# A minibinder against a MoaD/ThiS family protein

The starting design is a 74-residue helical minibinder that lays helix 3 across its target, a MoaD/ThiS family protein from a Candidatus Lokiarchaeota archaeon, with helix 1 touching one edge. All structures here are computer models, and every outcome is a prediction drawn from them.

Target: MNIHTDPINSIRRLDMPKVRMKLLNMFRIDLGKKEVEYEGETMRDIISQFVEEHKDKIKPKLLDDGLLREENIILLNGRDIKYLDEYDTKVKEGDEIHLSIALGGG

Starting design: SPKVMLETAKRLVREVAKEVREQRGGGELTPEEREKIEEIVVRRVEKLGYLNDAEKEFVIEDVVFNVQYQLLYF

Here is the predicted structure of the unmutated complex.
């Protein structure tokens, strides 16, 4: 049984949720981008790709083991993931993520 | 400049969050409250002569985001 080419598994992998990540504050300034897109099933999948792609431009103090430190603001559809399942939070096709540094909340 | 944009955003977040908090009862933000926050922020930023259009767009988005975050979580 080929894991990658099994029609059911391939459909699921090819249909992984695509999410938009809007960058605010220091992230927008330092990366020079307003928005990026990734495919994945969890916040961990999405954020790890973001960090891997952009770690040269992300200040090291904001990073923690390939992810972003807890003090950053990460919203999924307007809700802070701190009040969901954090990096284990599942995402859905068309979800919107906002990423900012903490100004008053950290 | 990035410094001016960030300082402007920080000041406006403080001012607008205070203004809106005095007029609401807490809890989740309604669509009407979100729209009002956006209107207030746009109106204040558009008057700032020291920002160009791209800088205004940045500040508006940053301020709206942070005002809503503060009202929900603080």
């Amino acid at each position: 049984m080929n894991i990658h080419t099994d029609p059911i598994n391939s459909i699921r992998r090819l249909d992984m949720p695509k999410v938009r990540m809007k960058l605010l504050n220091m992230f927008r300034i330092d990366l020079g981008k307003k928005e990026v897109e990734y495919e994945g099933e969890t916040m961990r999948d999405i954020i790890s790709q973001f960090v891997e792609e952009h770690k040269d431009k992300i200040k090291p103090k904001l990073l923690d083991d390939g992810l972003l430190r807890e003090e950053n603001i990460i919203l999924l559809n307007g809700r802070d993931i701190k009040y969901l399942d954090e990096y284990d939070t599942k995402v859905k096709e068309g979800d919107e993520i906002h990423l900012s540094i903490a100004l008053g909340g950290g | 400049s990035p410094k001016v944009m960030l300082e402007t955003a920080k000041r406006l977040v403080r001012e607008v969050a205070k203004e809106v908090r005095e007029q609401r009862g807490g809890g989740e933000l309604t669509p009407e409250e979100r729209e009002k926050i956006e209107e207030i922020v746009v109106r204040r930023v558009e008057k700032l002569g020291y920002l160009n259009d791209a800088e205004k767009e940045f500040v508006i988005e940053d301020v709206v985001f942070n005002v809503q975050y503060q009202l929900l979580y603080f």

Binder F58 rests on the target's short helix, F65 on its strands, and Y69 and Y73 beside its D80 loop. Each round alters the parent sequence, the best design so far, and is compared with it.

## The aromatic face and the C-terminus

Problem 1. What follows from F to Y at positions 58 and 65, with Y to W at position 73?

Solution. The variant ranks far lower and cannot be placed reliably. Binder F58 originally contacts target N25, R28 and I29; F65 covers L24, I73, L75, H98 and S100; Y73 lies against D80 and Y83. Added hydroxyls or bulk may fit poorly, but their effects are inseparable here.

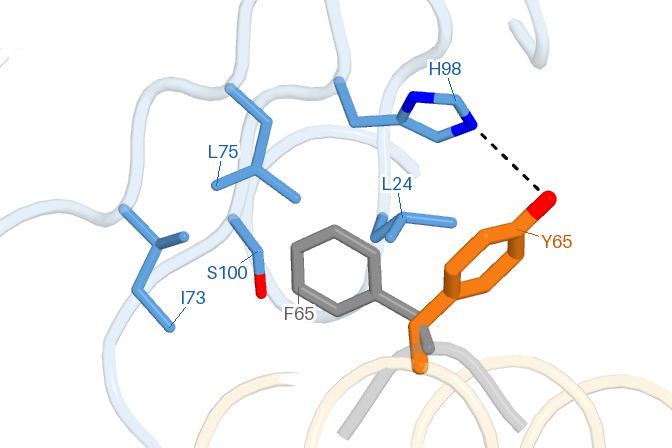
F to Y at position 65 near target L24, I73, L75, H98 and S100, with the old side chain gray, the new one orange and target residues blue. Dashes in these pictures mark polar contacts in a single prediction; the discussion ignores those that don't recur across predictions.

Problem 2. What does F to Q at position 74, the binder's tip, do?

Solution. The modelled interface improves, and this becomes the parent sequence. Neither residue holds a steady target contact, although neighboring Y73 gains a hydrogen bond to the backbone of target G78. The benefit may be indirect.

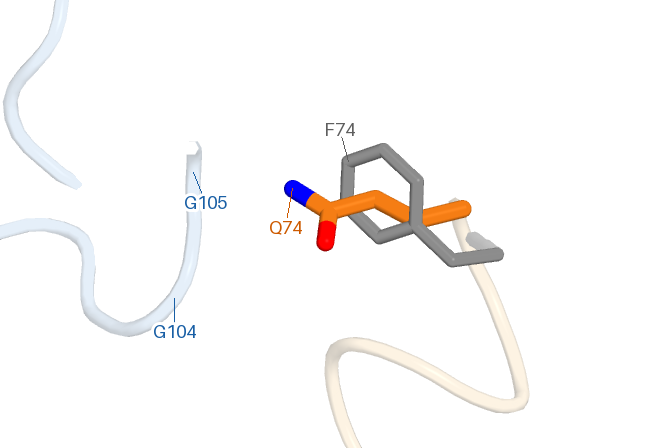
F to Q at position 74, with target G104 and G105.

Problem 3. How do L to M at position 6, Y to D at position 69 and Q to V at position 70 fare?

Solution. They rank much lower, with no dependable binding geometry. In the parent sequence, L6 touches target N25, M26 and I29, Q70 grazes L103 and G104, and Y69 covers I73 and L75 while hydrogen bonding to D80. Aspartate there would remove a ring and bring like charges together, one possible cause.

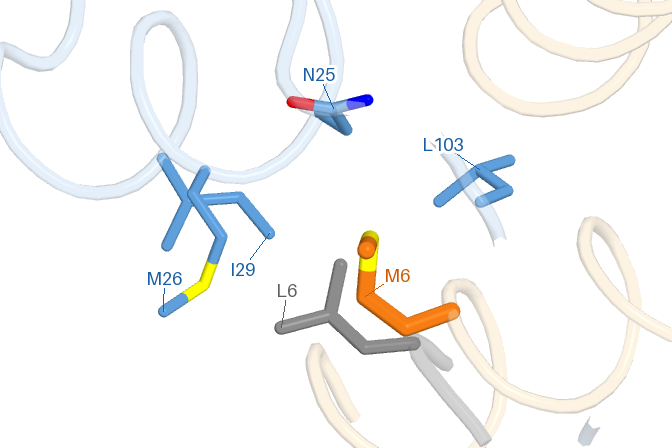
L to M at position 6, with target N25, M26, I29 and L103.

Problem 4. What about Y to V at position 69 alone?

Solution. This is predicted to destabilize the complex severely, leaving its arrangement uncertain. Valine is hydrophobic, but probably too short to cover target I73 and L75, and it has no hydroxyl for D80.

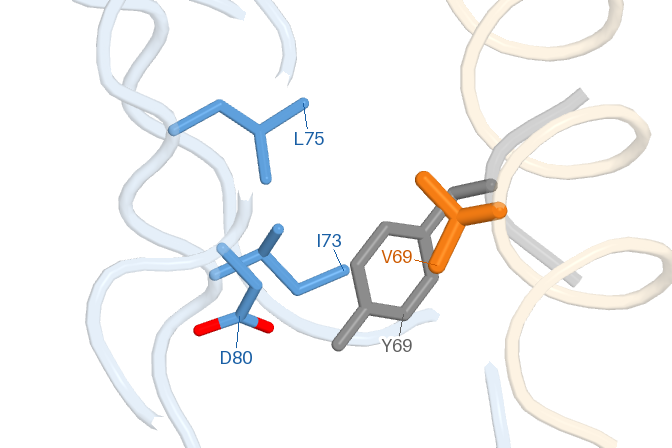
Y to V at position 69, with target I73, L75 and D80.

## Around target N25 and L103

Problem 5. What comes of L to H at position 6, F to L at position 58 and D to E at position 62?

Solution. The variant ranks lower. Binder H6 gives up target N25, M26 and I29, only brushing L103, and L58 keeps just R28. E62 reaches L103 and still hydrogen bonds to N25, but no longer to its backbone. The binder's P2 contact with I29 and Y73 bond to G78 also disappear. Thinner packing around I29 plausibly contributes.

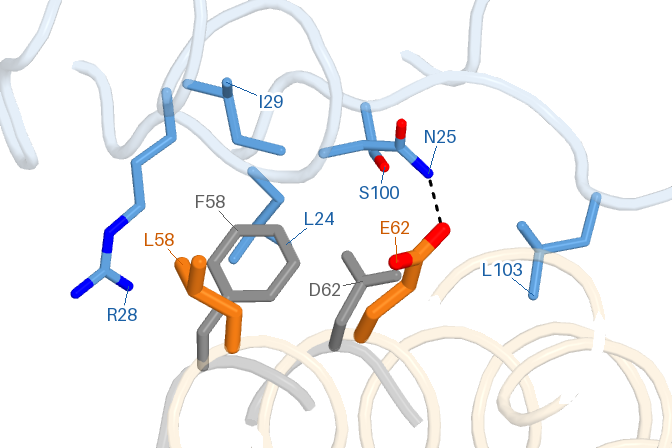
D to E at position 62 and F to L at position 58, with target N25, R28, I29 and L103.

Problem 6. How does L to M at position 6 fare with F to E at position 58 and Y to V at position 69?

Solution. The modelled interface deteriorates sharply, and no reliable placement emerges. Glutamate replaces a ring lying on hydrophobic target I29, but V69 alone already causes a large drop, so the other substitutions cannot be judged.

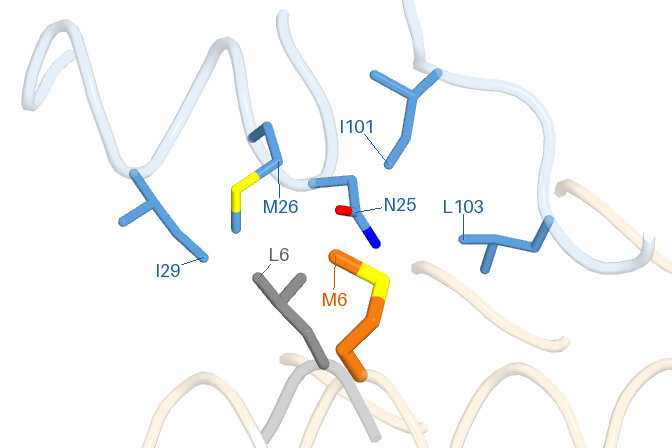
L to M at position 6, with target N25, M26 and I29.

Problem 7. What happens with V to T at position 4, D to N at position 62 and N to Q at position 66?

Solution. The design ranks higher and becomes the parent sequence. Binder N66 only rested against target L103; the longer Q66 also touches A102 and hydrogen bonds to the I101 and L103 backbone. N62 keeps the bond to the N25 backbone, trading its other N25 contacts for L24. Position 4 stays off the interface, and binder Y73 loses its G78 bond. The new backbone bonds may explain the gain, though no substitution is isolated.

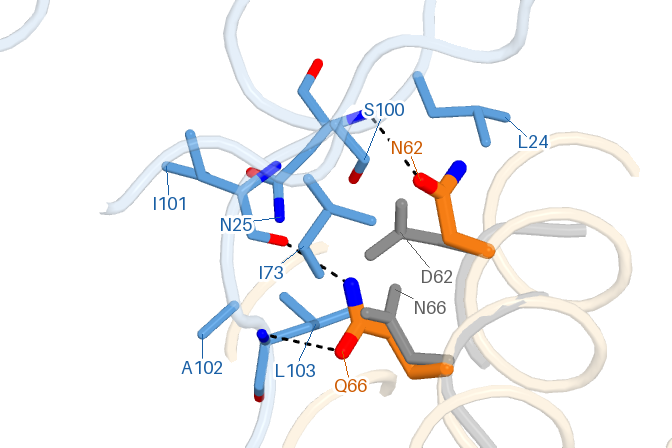
N to Q at position 66 and D to N at position 62, with target L24, N25, I101, A102 and L103.

## Along the groove under helix 3

Problem 8. What does F to Y at position 65 do by itself?

Solution. It ranks far lower. Binder Y65 hydrogen bonds to target H98 and keeps L24, but loses I73, L75 and S100. Accommodating the hydroxyl apparently draws the ring off its hydrophobic seat.

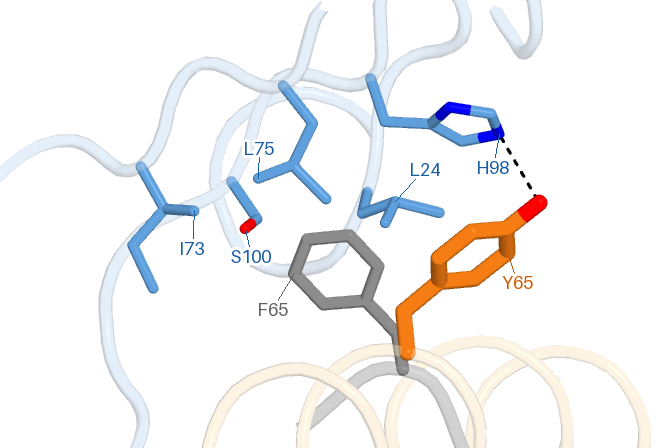
F to Y at position 65, with target L24, I73, L75, H98 and S100.

Problem 9. What follows from E to Q at position 57, F to V at position 58 and E to D at position 61?

Solution. The modelled interface deteriorates greatly. Neutral Q57 loses the salt bridge to target K34, and V58 keeps I29 but loses R28. D61 still pairs with R28, yet both it and binder N62 leave L24. A new contact between binder M5 and target I29 evidently does not compensate.

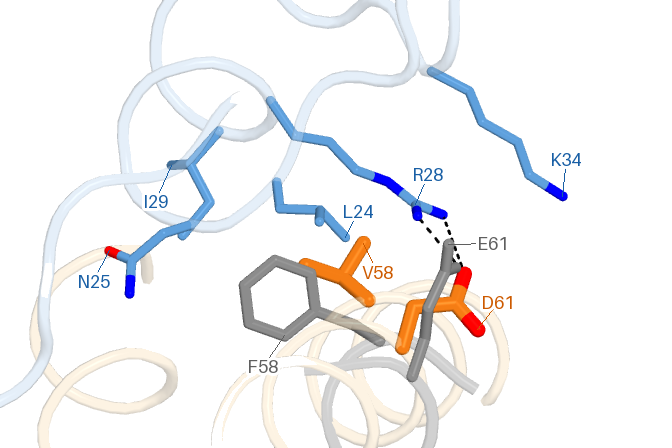
E to D at position 61 and F to V at position 58, with target L24, R28, I29 and K34.

Problem 10. How do A to E at position 9, V to L at position 13 and Q to E at position 66 fare?

Solution. The variant falls far in rank, without a trustworthy docked structure. Binder A9 and V13 previously skim target L103, while Q66 bonds to the backbone there. Glutamate lacks glutamine's hydrogen bond donor, and charge beside L103 may also be costly.

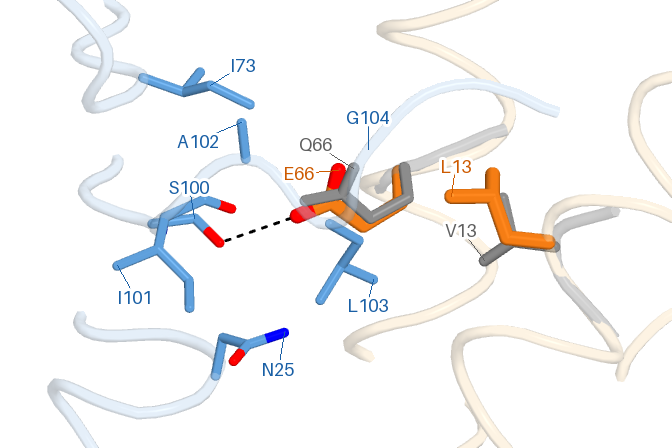
Q to E at position 66 and V to L at position 13, with target I101, A102 and L103.

Problem 11. What about E to D at position 57, E to G at position 61 and F to W at position 65?

Solution. Strong destabilization is predicted, with the binder's placement unresolved. D57 shortens the partner of target K34, glycine removes the side chain pairing with R28, and tryptophan may crowd the site at I73 and L75. Any could contribute.

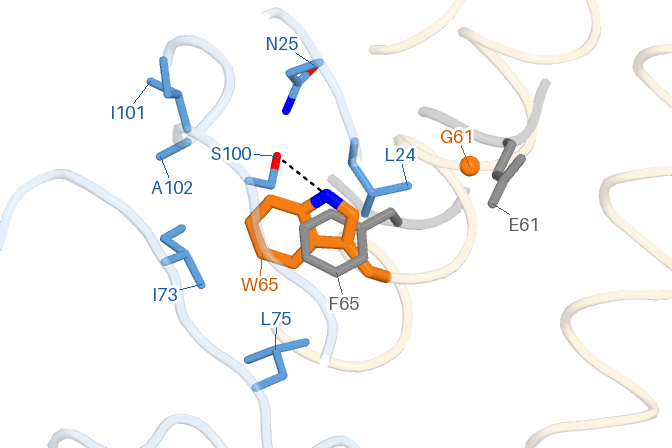
F to W at position 65 and E to G at position 61, with target L24, I73, L75 and S100.

## The rim of the interface

Problem 12. What does Y to D at position 73 do?

Solution. It ranks much lower. Binder Y73 lies against target D80 and Y83 and hydrogen bonds to the D80 backbone, whereas D73 merely grazes K82 and Y83. Lost reach and repulsion from D80 are likely reasons.

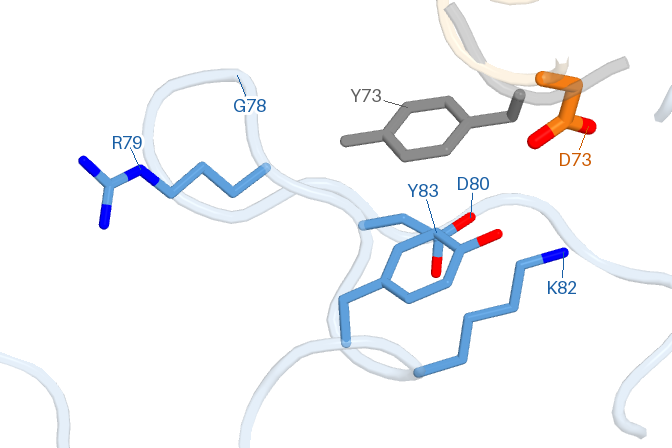
Y to D at position 73, with target D80, K82 and Y83.

Problem 13. What comes of P to A at position 2, A to V at position 9 and E to R at position 28?

Solution. Together they are predicted to stabilize the complex, giving a new parent sequence. Binder A2 retains target I29, V9 lightly touches N25 as well as L103, and L6 regains N25. The binder's loop residue 28 loses its salt bridge to target R79. Helix 1 may sit more snugly, but the contacts explain the gain only partly.

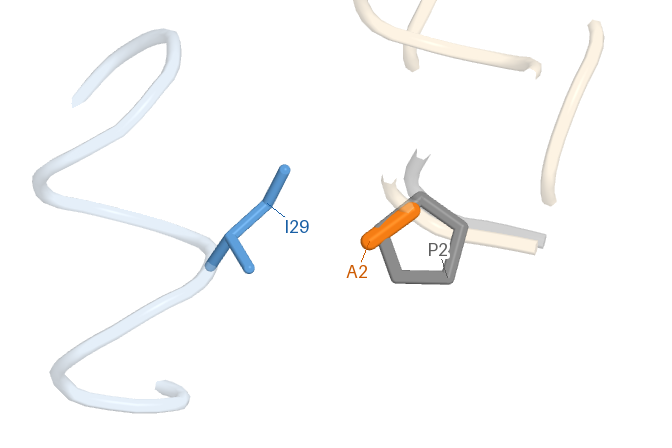
P to A at position 2, with target I29.

Problem 14. How do R to L at position 21, F to M at position 58 and Q to N at position 70 fare?

Solution. The variant ranks far lower. Binder M58 keeps target I29 but loses N25 and R28, N70 loses a faint touch on L103 and G104, and position 21 remains without steady contact. Binder A2, L6 and E61 also lose packing, suggesting that the ring at 58 supports its neighbors.

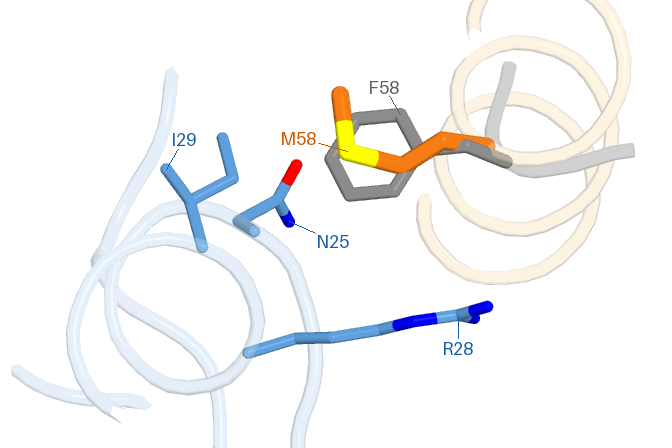
F to M at position 58, with target N25, R28 and I29.

## The patch at target L24, I73 and L75

Problem 15. What happens with K to V at position 10, E to M at position 61 and F to Y at position 65?

Solution. The modelled interface deteriorates heavily, and the binder finds no convincing position. Binder K10 only brushed target L103, but methionine cannot reproduce E61's salt bridge to R28. Y65, already costly alone, may suffice to explain the drop.

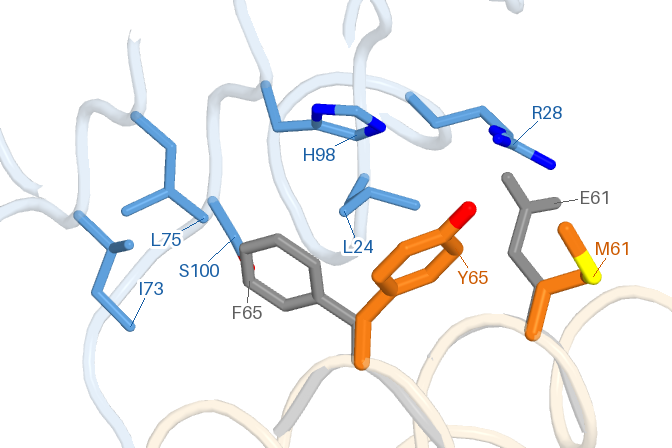
F to Y at position 65 and E to M at position 61, overlaid on the earlier design's pose, with target L24, R28, I73 and L75.

Problem 16. What does F to L at position 65 do?

Solution. It ranks lower. Binder L65 keeps target L75 and H98 but loses L24, I73 and S100, while Q66 regains a bond to the L103 backbone. Leucine has suitable chemistry but seems too small to span the patch.

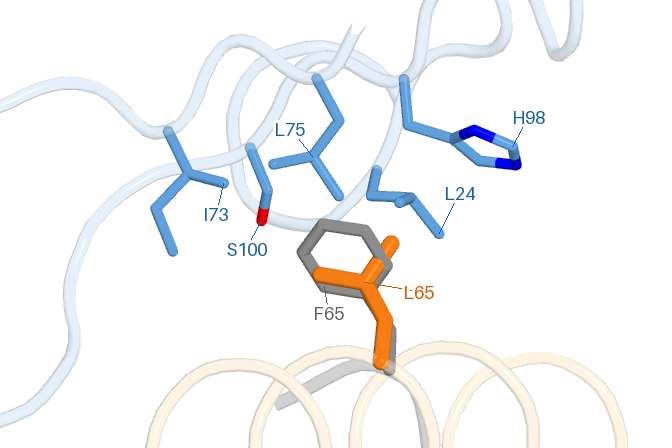
F to L at position 65, with target L24, I73, L75, H98 and S100.

Problem 17. What about V to L at position 9, F to L at position 58 and F to V at position 65?

Solution. The rank drops steeply, with no credible arrangement of the complex. L9 adds bulk near target N25 and L103, while the rings on I29 and on I73 and L75 both go. The smaller replacements probably leave those surfaces poorly covered.

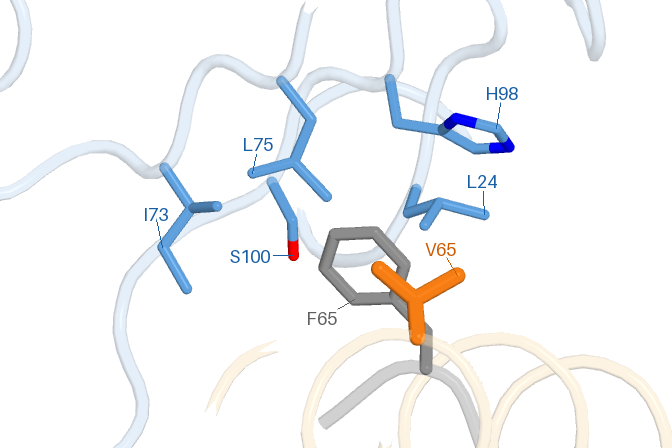
F to V at position 65, with target L24, I73, L75, H98 and S100.

## What the target favors

The best design, from round 13, carries the substitutions of rounds 2, 7 and 13. It ranks far higher than the start, and its interface is predicted with confidence.

Best design: SAKTMLETVKRLVREVAKEVREQRGGGRLTPEEREKIEEIVVRRVEKLGYLNDAEKEFVIENVVFQVQYQLLYQ

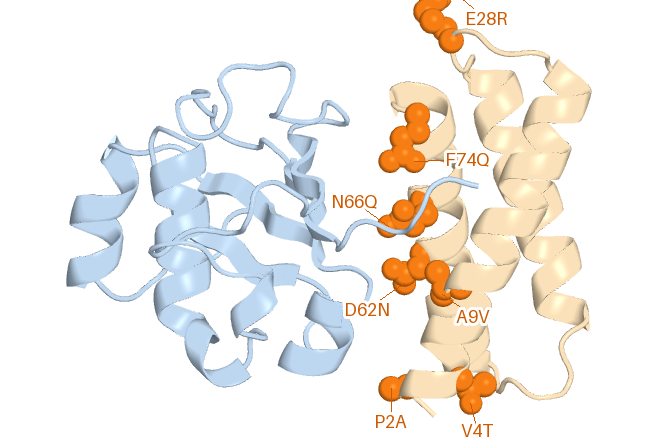
The whole final complex, with the target pale blue, the binder pale orange and side chains that differ from the start as orange spheres.

The predictions favor phenylalanine at binder position 65, spanning target L24, I73 and L75, and tyrosines at 69 and 73, which combine packing with hydrogen bonds at target D80. Single substitutions support these choices.

Evidence from combined substitutions favors F58 over target N25, R28 and I29, E61 paired with R28, and neutral amides at 62 and 66 that bond to target backbone. Nonpolar residues at binder positions 2, 6, 9 and 13 suit the edge formed by target I29 and L103.

The models argue against a hydroxyl or smaller side chain at 65, a short residue at 69 and aspartate at 73. Every variant replacing F58 also ranks lower, though always alongside other changes.